The target is acyl carrier protein from Burkholderia: MELSEAQATTEHRVKTIIREQLCISNPAIDNGASFQTDLGADSLDIVEMTMTLEDEFGFEIPDSKMLQLTTVQSVIDYCAANAGKVPA

The starting binder is an antibody Fv: VH: QVQLQQSGPRLVRPSQTLSLTCAISGDSLTTRYASWSWIRQSPSRGLEWLGRTFYRRSWHNDYAVSVKSRITVNPDTSRNQFTLQLNSVTPEDTALYYCARLLLVGLSYYFDYWGQGTLVTVSS VL: QSALTQPASVSGSPGQSITISCTGTSSDVGLLYSVSWYQQHPDKAPKVLLYDVTKRPSGVSSRFSGSKSGNTASLTISGLQAEDQADYHCSSEDESRGWVFGGGTKLTVL

Folding the sequences together gives this model.
């Protein structure tokens, strides 16, 4: 399935945040990768990525939901579905 | 003011290692949101990013796929400089080589300071 | 072949506006999310003009502006001056390959 332009933009934003936090080199981040088991994220990495994602996309991610977002794709999907839902 | 000053030999024989040095003034190799890159330019390929080194809790490297098997970019914090090593060169590696600072602002990268360039010729 | 396509050359007269295009391929997801533009005079290193499509670093003239529509980013130079004669390069992050540059555009000021 081809991604829409909006989905591609969300994917790029999420991956930039992940790459900077986890210092990931080429090749590119696999969307199916698990943060902890495949990308080597520790608990500080998860907290910092979550805060950065919240700031970038303008919503809060409940702790219970963060436990469910274990892969790169799951975060992309969540951010795409929830961007801008929290009113100013 | 940030300045990048390049040095290194301008002629390298095929199969040898190309080595260049970039000395930094007005900034530190470990500056947050910065990374230190090598870029080359040739008539046939234009500008081509080769790789970078950067510090985030430890030292890391990213390398372009096209050169990943042959390239090493090393920091030297004591001299505030970083080096390019490109192994097993061929005449296709003849190019004008630049070092540059890659800056991250928000979620956007750009190369804000460049060295003066070093034309390296690979010839027997 | 470059993932970013630019015209080989453009020309304009002093005082006019000109636009240089930078087109990505549809197969590279996320290409052109963030585009930067560089000016390069003969025998000089490139100098950044724009980043993140539209943003100017401090010290860059407001005559340089940027935009993006679909798969094409554009650099516009208004009030064209003789010193604008140079090569212009676009660049973007490739999600899997690092940073890529367009083939460059030679601007001639007539």
């Amino acid at each position: 399935m081809e991604l829409s332009e909006a989905q591609a933009t969300t994917e790029h934003r999420v991956k930039t945040i992940i790459r900077e936090q986890l210092c990931i080199s080429n090749p590119a981040i696999d969307n199916g990768a698990s943060f902890q088991t495949d990308l080597g994220a520790d608990s500080l990495d998860i907290v910092e990525m979550t805060m950065t994602l919240e700031d970038e996309f303008g919503f809060e991610i409940p702790d219970s939901k963060m436990l469910q977002l274990t892969t790169v794709q799951s975060v992309i999907d969540y951010c795409a579905a929830n961007a801008g839902k929290v009113p100013a | 003011q940030v300045q990048l000053q390049q040095s290194g030999p301008r002629l390298v024989r095929p199969s040898q290692t190309l080595s260049l040095t970039c000395a930094i003034s007005g900034d530190s190799l470990t500056t947050r949101y910065a990374s230190w890159s090598w870029i080359r330019q040739s008539p046939s390929r234009g500008l081509e990013w080769l790789g970078r080194t950067f510090y985030r809790r430890s030292w890391h490297n990213d390398y372009a796929v096209s050169v990943k098997s042959r390239i090493t970019v090393n920091p030297d914090t004591s001299r505030n400089q970083f080096t390019l090593q490109l192994n097993s060169v061929t005449p296709e590696d003849t190019a004008l080589y630049y070092c540059a600072r890659l800056l991250l602002v928000g979620l956007s990268y750009y190369f804000d300071y460049w060295g003066q360039g070093t034309l390296v010729t690979v010839s027997s | 072949q470059s993932a970013l396509t630019q015209p080989a050359s453009v020309s304009g007269s002093p005082g006019q506006s000109i636009t240089i295009s930078c087109t990505g391929t549809s197969s590279d997801v996320g290409l052109l999310y963030s585009v930067s533009w560089y000016q390069q005079h003969p025998d000089k290193a490139p100098k950044v003009l724009l980043y993140d499509v539209t943003k100017r670093p401090s010290g860059v003239s407001s005559r340089f502006s940027g935009s993006k529509s679909g798969n094409t980013a554009s650099l516009t130079i208004s009030g064209l001056q003789a010193e604008d004669q140079a090569d212009y390069h676009c660049s973007s992050e490739d999600e899997s390959r690092g940073w890529v540059f367009g083939g460059g555009t030679k601007l001639t000021v007539l």

The site centres on the target helix carrying H12, R13, T16, R19 and E20, and the following loop from C23 to A28. It extends to acidic D42, D45 and E56. At the start, CDR-H2 surrounds target C23, with heavy R56 pairing with target E20 and heavy R57 with target D42 and D45. CDR-H3 and the light chain lie against the helix.

Binder residues are always marked heavy or light, and numbering is sequential along each chain. All structures and effects on binding are computed estimates, and none has been measured. Each trial is compared with the parent, the best design so far.

Trial 1 makes heavy Y109->P + light S96->T, and the predicted effect is negative. In the parent, heavy Y109 hydrogen-bonds to target E20, while light S96 only grazes target N26 and A28. The variant cannot be placed reliably. Proline removes the hydroxyl and constrains the backbone, making it the likelier cause, though the mutations are not separated.

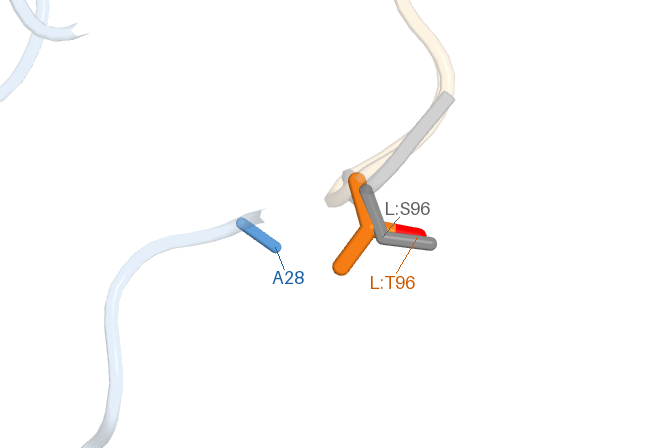
Light S96->T near target A28, overlaid on the parent's pose, with the old side chain gray, the new one orange and the target blue. Here and below, any dashes link polar atoms that lie close in one sampled model; the description keeps to bonds found in a majority of the models.

Trial 2, heavy N61->D, is predicted to be neutral, so the parent stays. Both residues hydrogen-bond to target S25 through their backbone, which may explain why the side chain matters little.

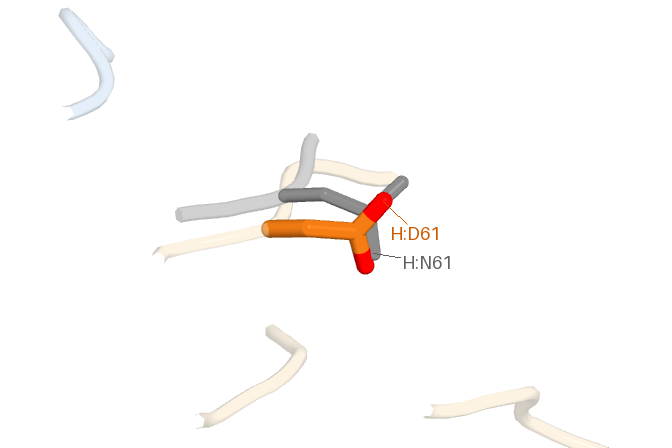
Heavy N61->D, with no target residue close enough to draw.

In trial 3, heavy R52->H + heavy Y109->N is disfavored by the calculation. Both parent residues face target E20, the arginine brushing it and the tyrosine hydrogen-bonding to it. No dependable pose emerges, but asparagine is plausibly too short to keep that bond.

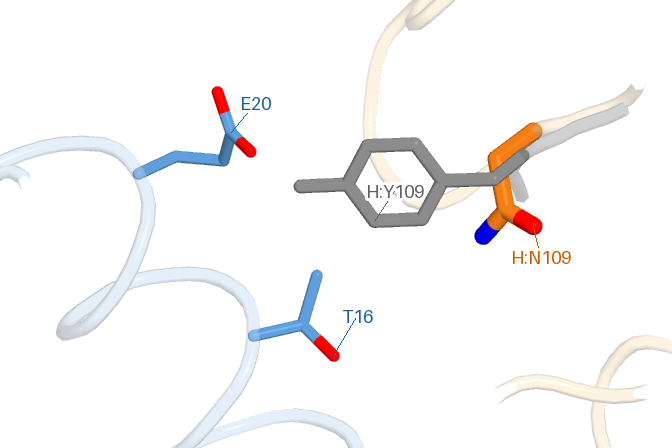
Heavy Y109->N on the parent's pose, with target T16 and E20.

Trial 4, light E93->D + light E95->Q, is expected to give a stronger binder. Light E93 hardly engaged the helix, whereas light D93 forms a salt bridge with target R19. Light E95 had a backbone hydrogen bond to target R19 but sat near the like charge of target E11. The neutral glutamine rests against target H12 and hydrogen-bonds to it and to T16. Elsewhere, heavy R52 gains a salt bridge with target E20, and heavy D62 loses its hydrogen bond to target S25. Better pairing and less repulsion may both contribute, and both mutations are carried forward.

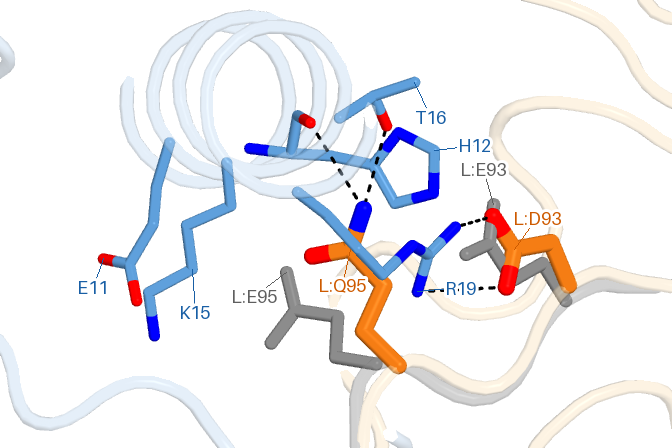
Light E93->D + light E95->Q with target E11, H12, K15, T16 and R19.

Trial 5 introduces heavy L107->K + light Q95->E, with a strongly negative predicted effect. Heavy L107 nestles among target R13, T16, I17 and E56, and light Q95 bonds to target H12 and T16. The variant has no trustworthy pose. Lysine presumably puts a charge into a partly nonpolar patch, while glutamate restores the repulsion from target E11.

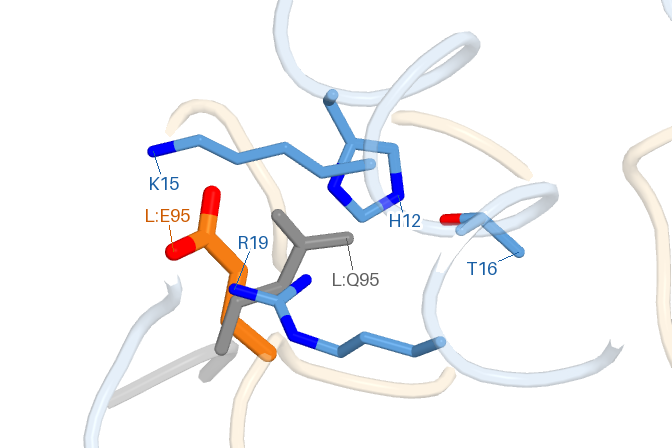
Light Q95->E with target H12, K15, T16 and R19.

Trial 6, heavy R56->Y + heavy L107->W, is expected to yield a much weaker binder. Tyrosine cannot replace the salt bridge from heavy R56 to target E20, and tryptophan may be too bulky for the space by target I17. With the new pose uncertain, either could be responsible.

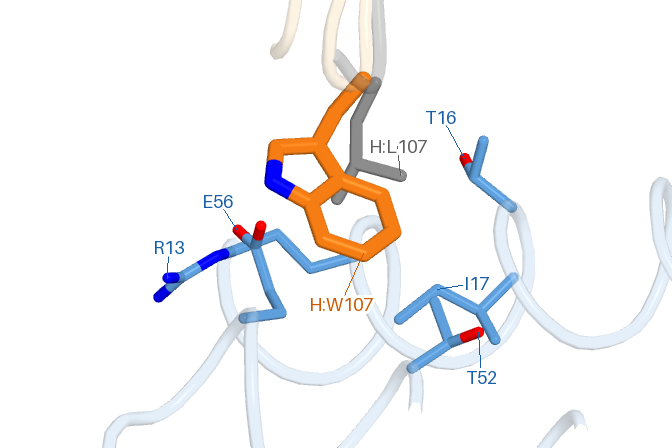
Heavy L107->W on the parent's pose, with target R13, T16, I17, T52 and E56.

Heavy Y109->N + light Q95->N, in trial 7, is predicted to be deleterious. Both replacements are polar but shorter, so the hydrogen bonds to target E20, H12 and T16 may be out of reach. There is no reliable complex to confirm this.

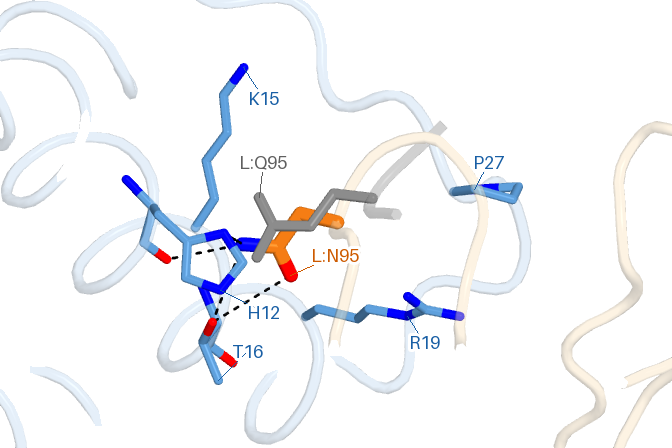
Light Q95->N with target H12, K15, T16, R19 and P27.

Trial 8 tests heavy Y33->R, and the calculation shows essentially no change. Neither side chain makes a lasting contact with the target in this parent, and the mutation is not kept.

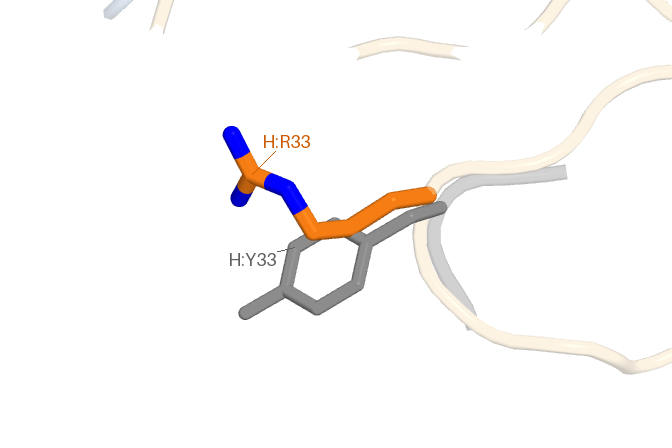
Heavy Y33->R, with no target residue within drawing distance.

In trial 9, light D93->R + light Q95->D is heavily disfavored by the calculation. The acid paired with target R19 becomes a like charge, and the amide at target H12 becomes an acid. The pose is unresolved, but repulsion from target R19, and perhaps E11, is a reasonable inference.

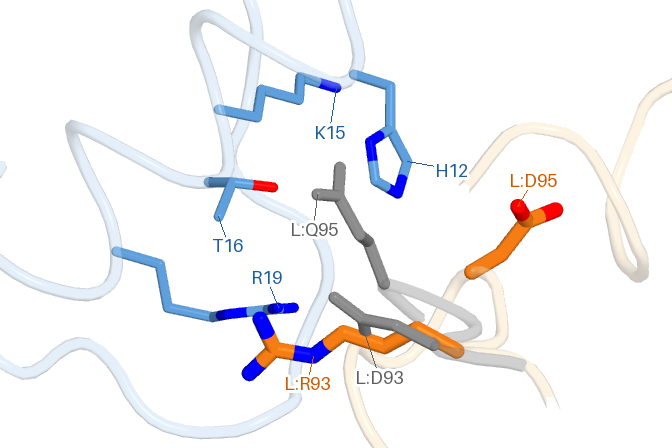
Light D93->R + light Q95->D on the parent's pose, with target H12, K15, T16 and R19.

Trial 10 combines heavy R57->Y + heavy Y109->E and is predicted to be severely deleterious. It removes the positive partner of target D42 and D45 and puts an acid where tyrosine bonded to target E20. Both changes seem ill suited to an acidic surface, although no firm pose is available.

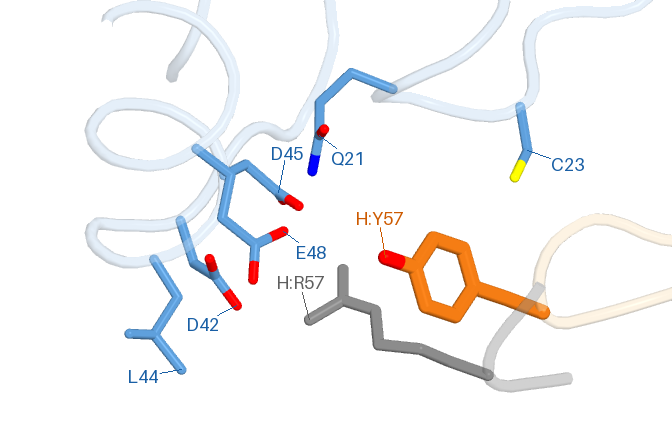
Heavy R57->Y with target Q21, C23, D42, L44, D45 and E48.

For trial 11, light D93->S, the predicted effect is negative. The salt bridge to target R19 disappears, and serine finds no stable contact in its place. This single mutation supports a contribution from the aspartate itself.

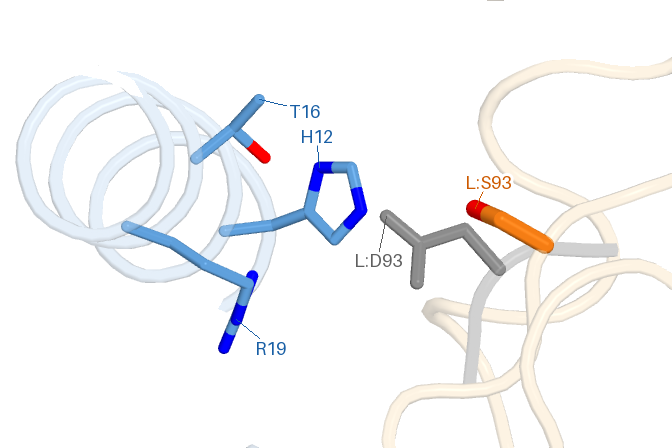
Light D93->S with target H12, T16 and R19.

Trial 12, heavy L107->G + light Q95->S, is predicted to be about neutral and is not retained. Glycine only skims the patch that leucine filled, and serine gives up the bonds to target H12 and T16. However, the binder shifts: heavy R32 hydrogen-bonds to target T52, heavy Y33 lies against that same threonine, and heavy R57 meets target L44. These gains may offset the losses, so the result need not mean that the two positions are unimportant.

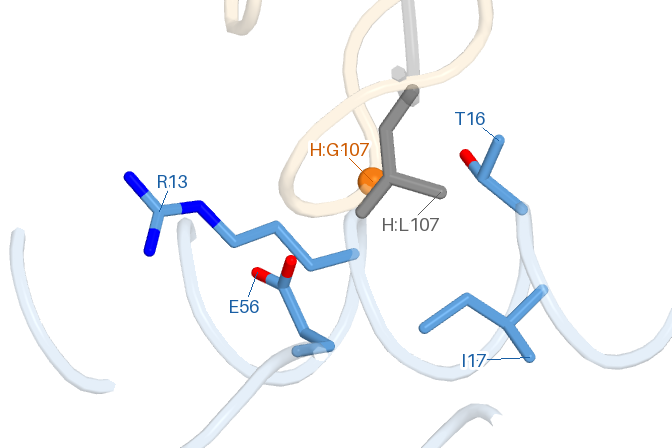
Heavy L107->G with target R13, T16, I17 and E56.

In trial 13, heavy L107->F is favored by the calculation. Phenylalanine keeps the packing against target R13, I17 and E56 and trades T16 for F57, while heavy R57 gains contact with target L44. The flat, larger ring probably fills this patch better than leucine. This variant becomes the parent.

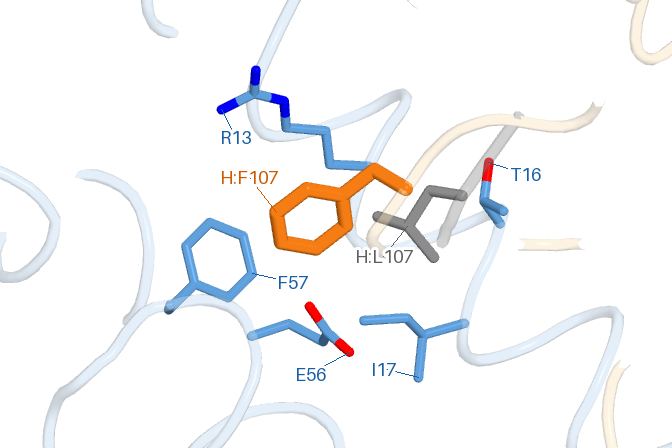
Heavy L107->F with target R13, T16, I17, E56 and F57.

Trial 14 makes heavy H60->W + heavy L104->N, and the variant is expected to be a weaker binder. The new residues still lie against target C23 and E20 respectively, so the contacts do not explain the decline.

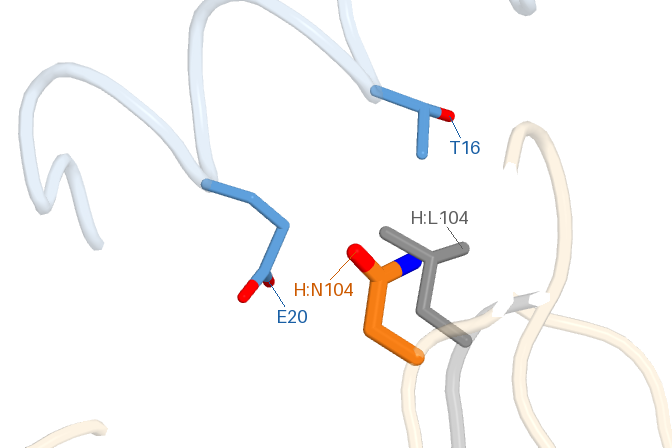
Heavy L104->N with target T16 and E20.

With heavy Y33->R + light G30->R in trial 15, the predicted effect is positive. Heavy Y33 only brushed target T52, but heavy R33 forms a salt bridge with target E56. Light R30 just reaches target E11, where glycine had no steady contact. At target E20, heavy R52 loses its salt bridge and heavy Y109 its packing. The new bridge is a tempting explanation, yet heavy Y33->R alone was neutral in trial 8, so the gain may depend on heavy F107 or on light R30. Both mutations are carried forward.

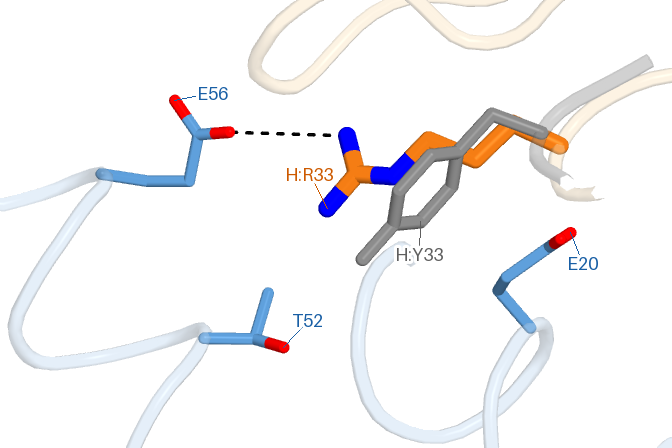
Heavy Y33->R with target E20, T52 and E56.

Trial 16, heavy R52->S + light D52->N, is predicted to be strongly deleterious. Serine removes a like charge near target R19, but asparagine gives up the salt bridge from light D52 to target R13, and neither new residue holds a contact. The binder moves: heavy R33 loses target E56, and heavy F107 leaves target F57 while gaining H12 and T16. The light-chain bridge may anchor the pose, though heavy R52 could also have a structural role.

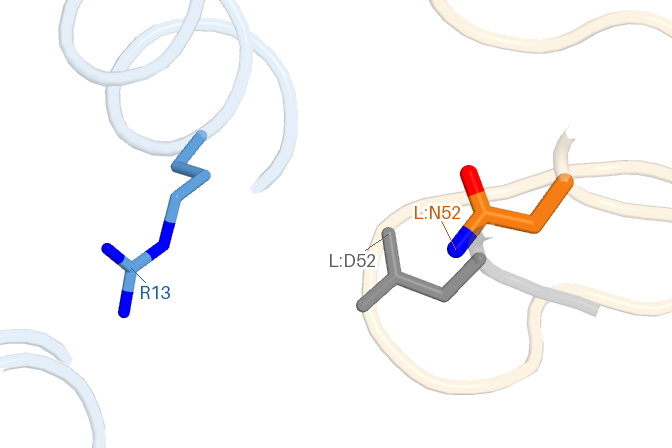
Light D52->N with target R13.

The best design comes from trial 15 and carries heavy Y33->R + heavy L107->F + light G30->R + light E93->D + light E95->Q. Its interface is modelled with confidence, and it is expected to be a much stronger binder than the start.

Its sequence is: VH: QVQLQQSGPRLVRPSQTLSLTCAISGDSLTTRRASWSWIRQSPSRGLEWLGRTFYRRSWHNDYAVSVKSRITVNPDTSRNQFTLQLNSVTPEDTALYYCARLLLVGFSYYFDYWGQGTLVTVSS VL: QSALTQPASVSGSPGQSITISCTGTSSDVRLLYSVSWYQQHPDKAPKVLLYDVTKRPSGVSSRFSGSKSGNTASLTISGLQAEDQADYHCSSDDQSRGWVFGGGTKLTVL

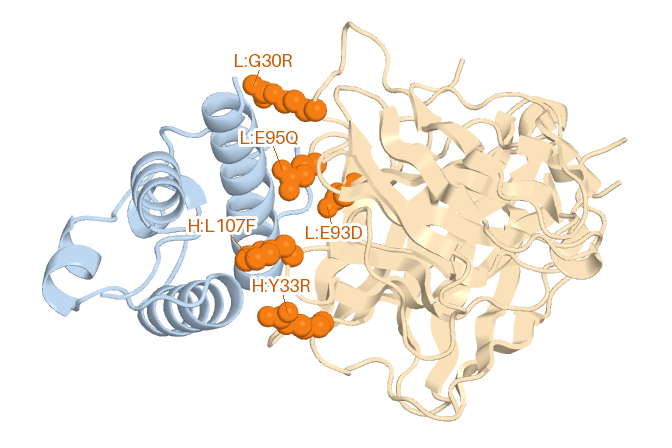
The final complex, with the target pale blue, the binder pale orange and side chains that differ from the start as orange spheres.

The predictions favor a binder that matches this target's charges locally. Arginines at heavy 33, 56 and 57 meet target E56, E20 and the D42/D45 pair respectively, while aspartates at light 52 and 93 meet target R13 and R19. Along the helix, they favor phenylalanine at heavy 107 against target I17 and F57, tyrosine at heavy 109 reaching target E20, and neutral glutamine at light 95 bonding to target H12 and T16. Heavy F54 and H60 cover target C23. Single mutations support heavy F107 and light D93 most directly; the other preferences rest on paired mutations or modelled contacts.

The calculations argue against acids at light 95 or heavy 109, a positive charge at light 93, shortening heavy Y109 and removing the partners of the target's charged residues. Lysine and tryptophan at heavy 107 also look unpromising, though each appears only alongside another mutation.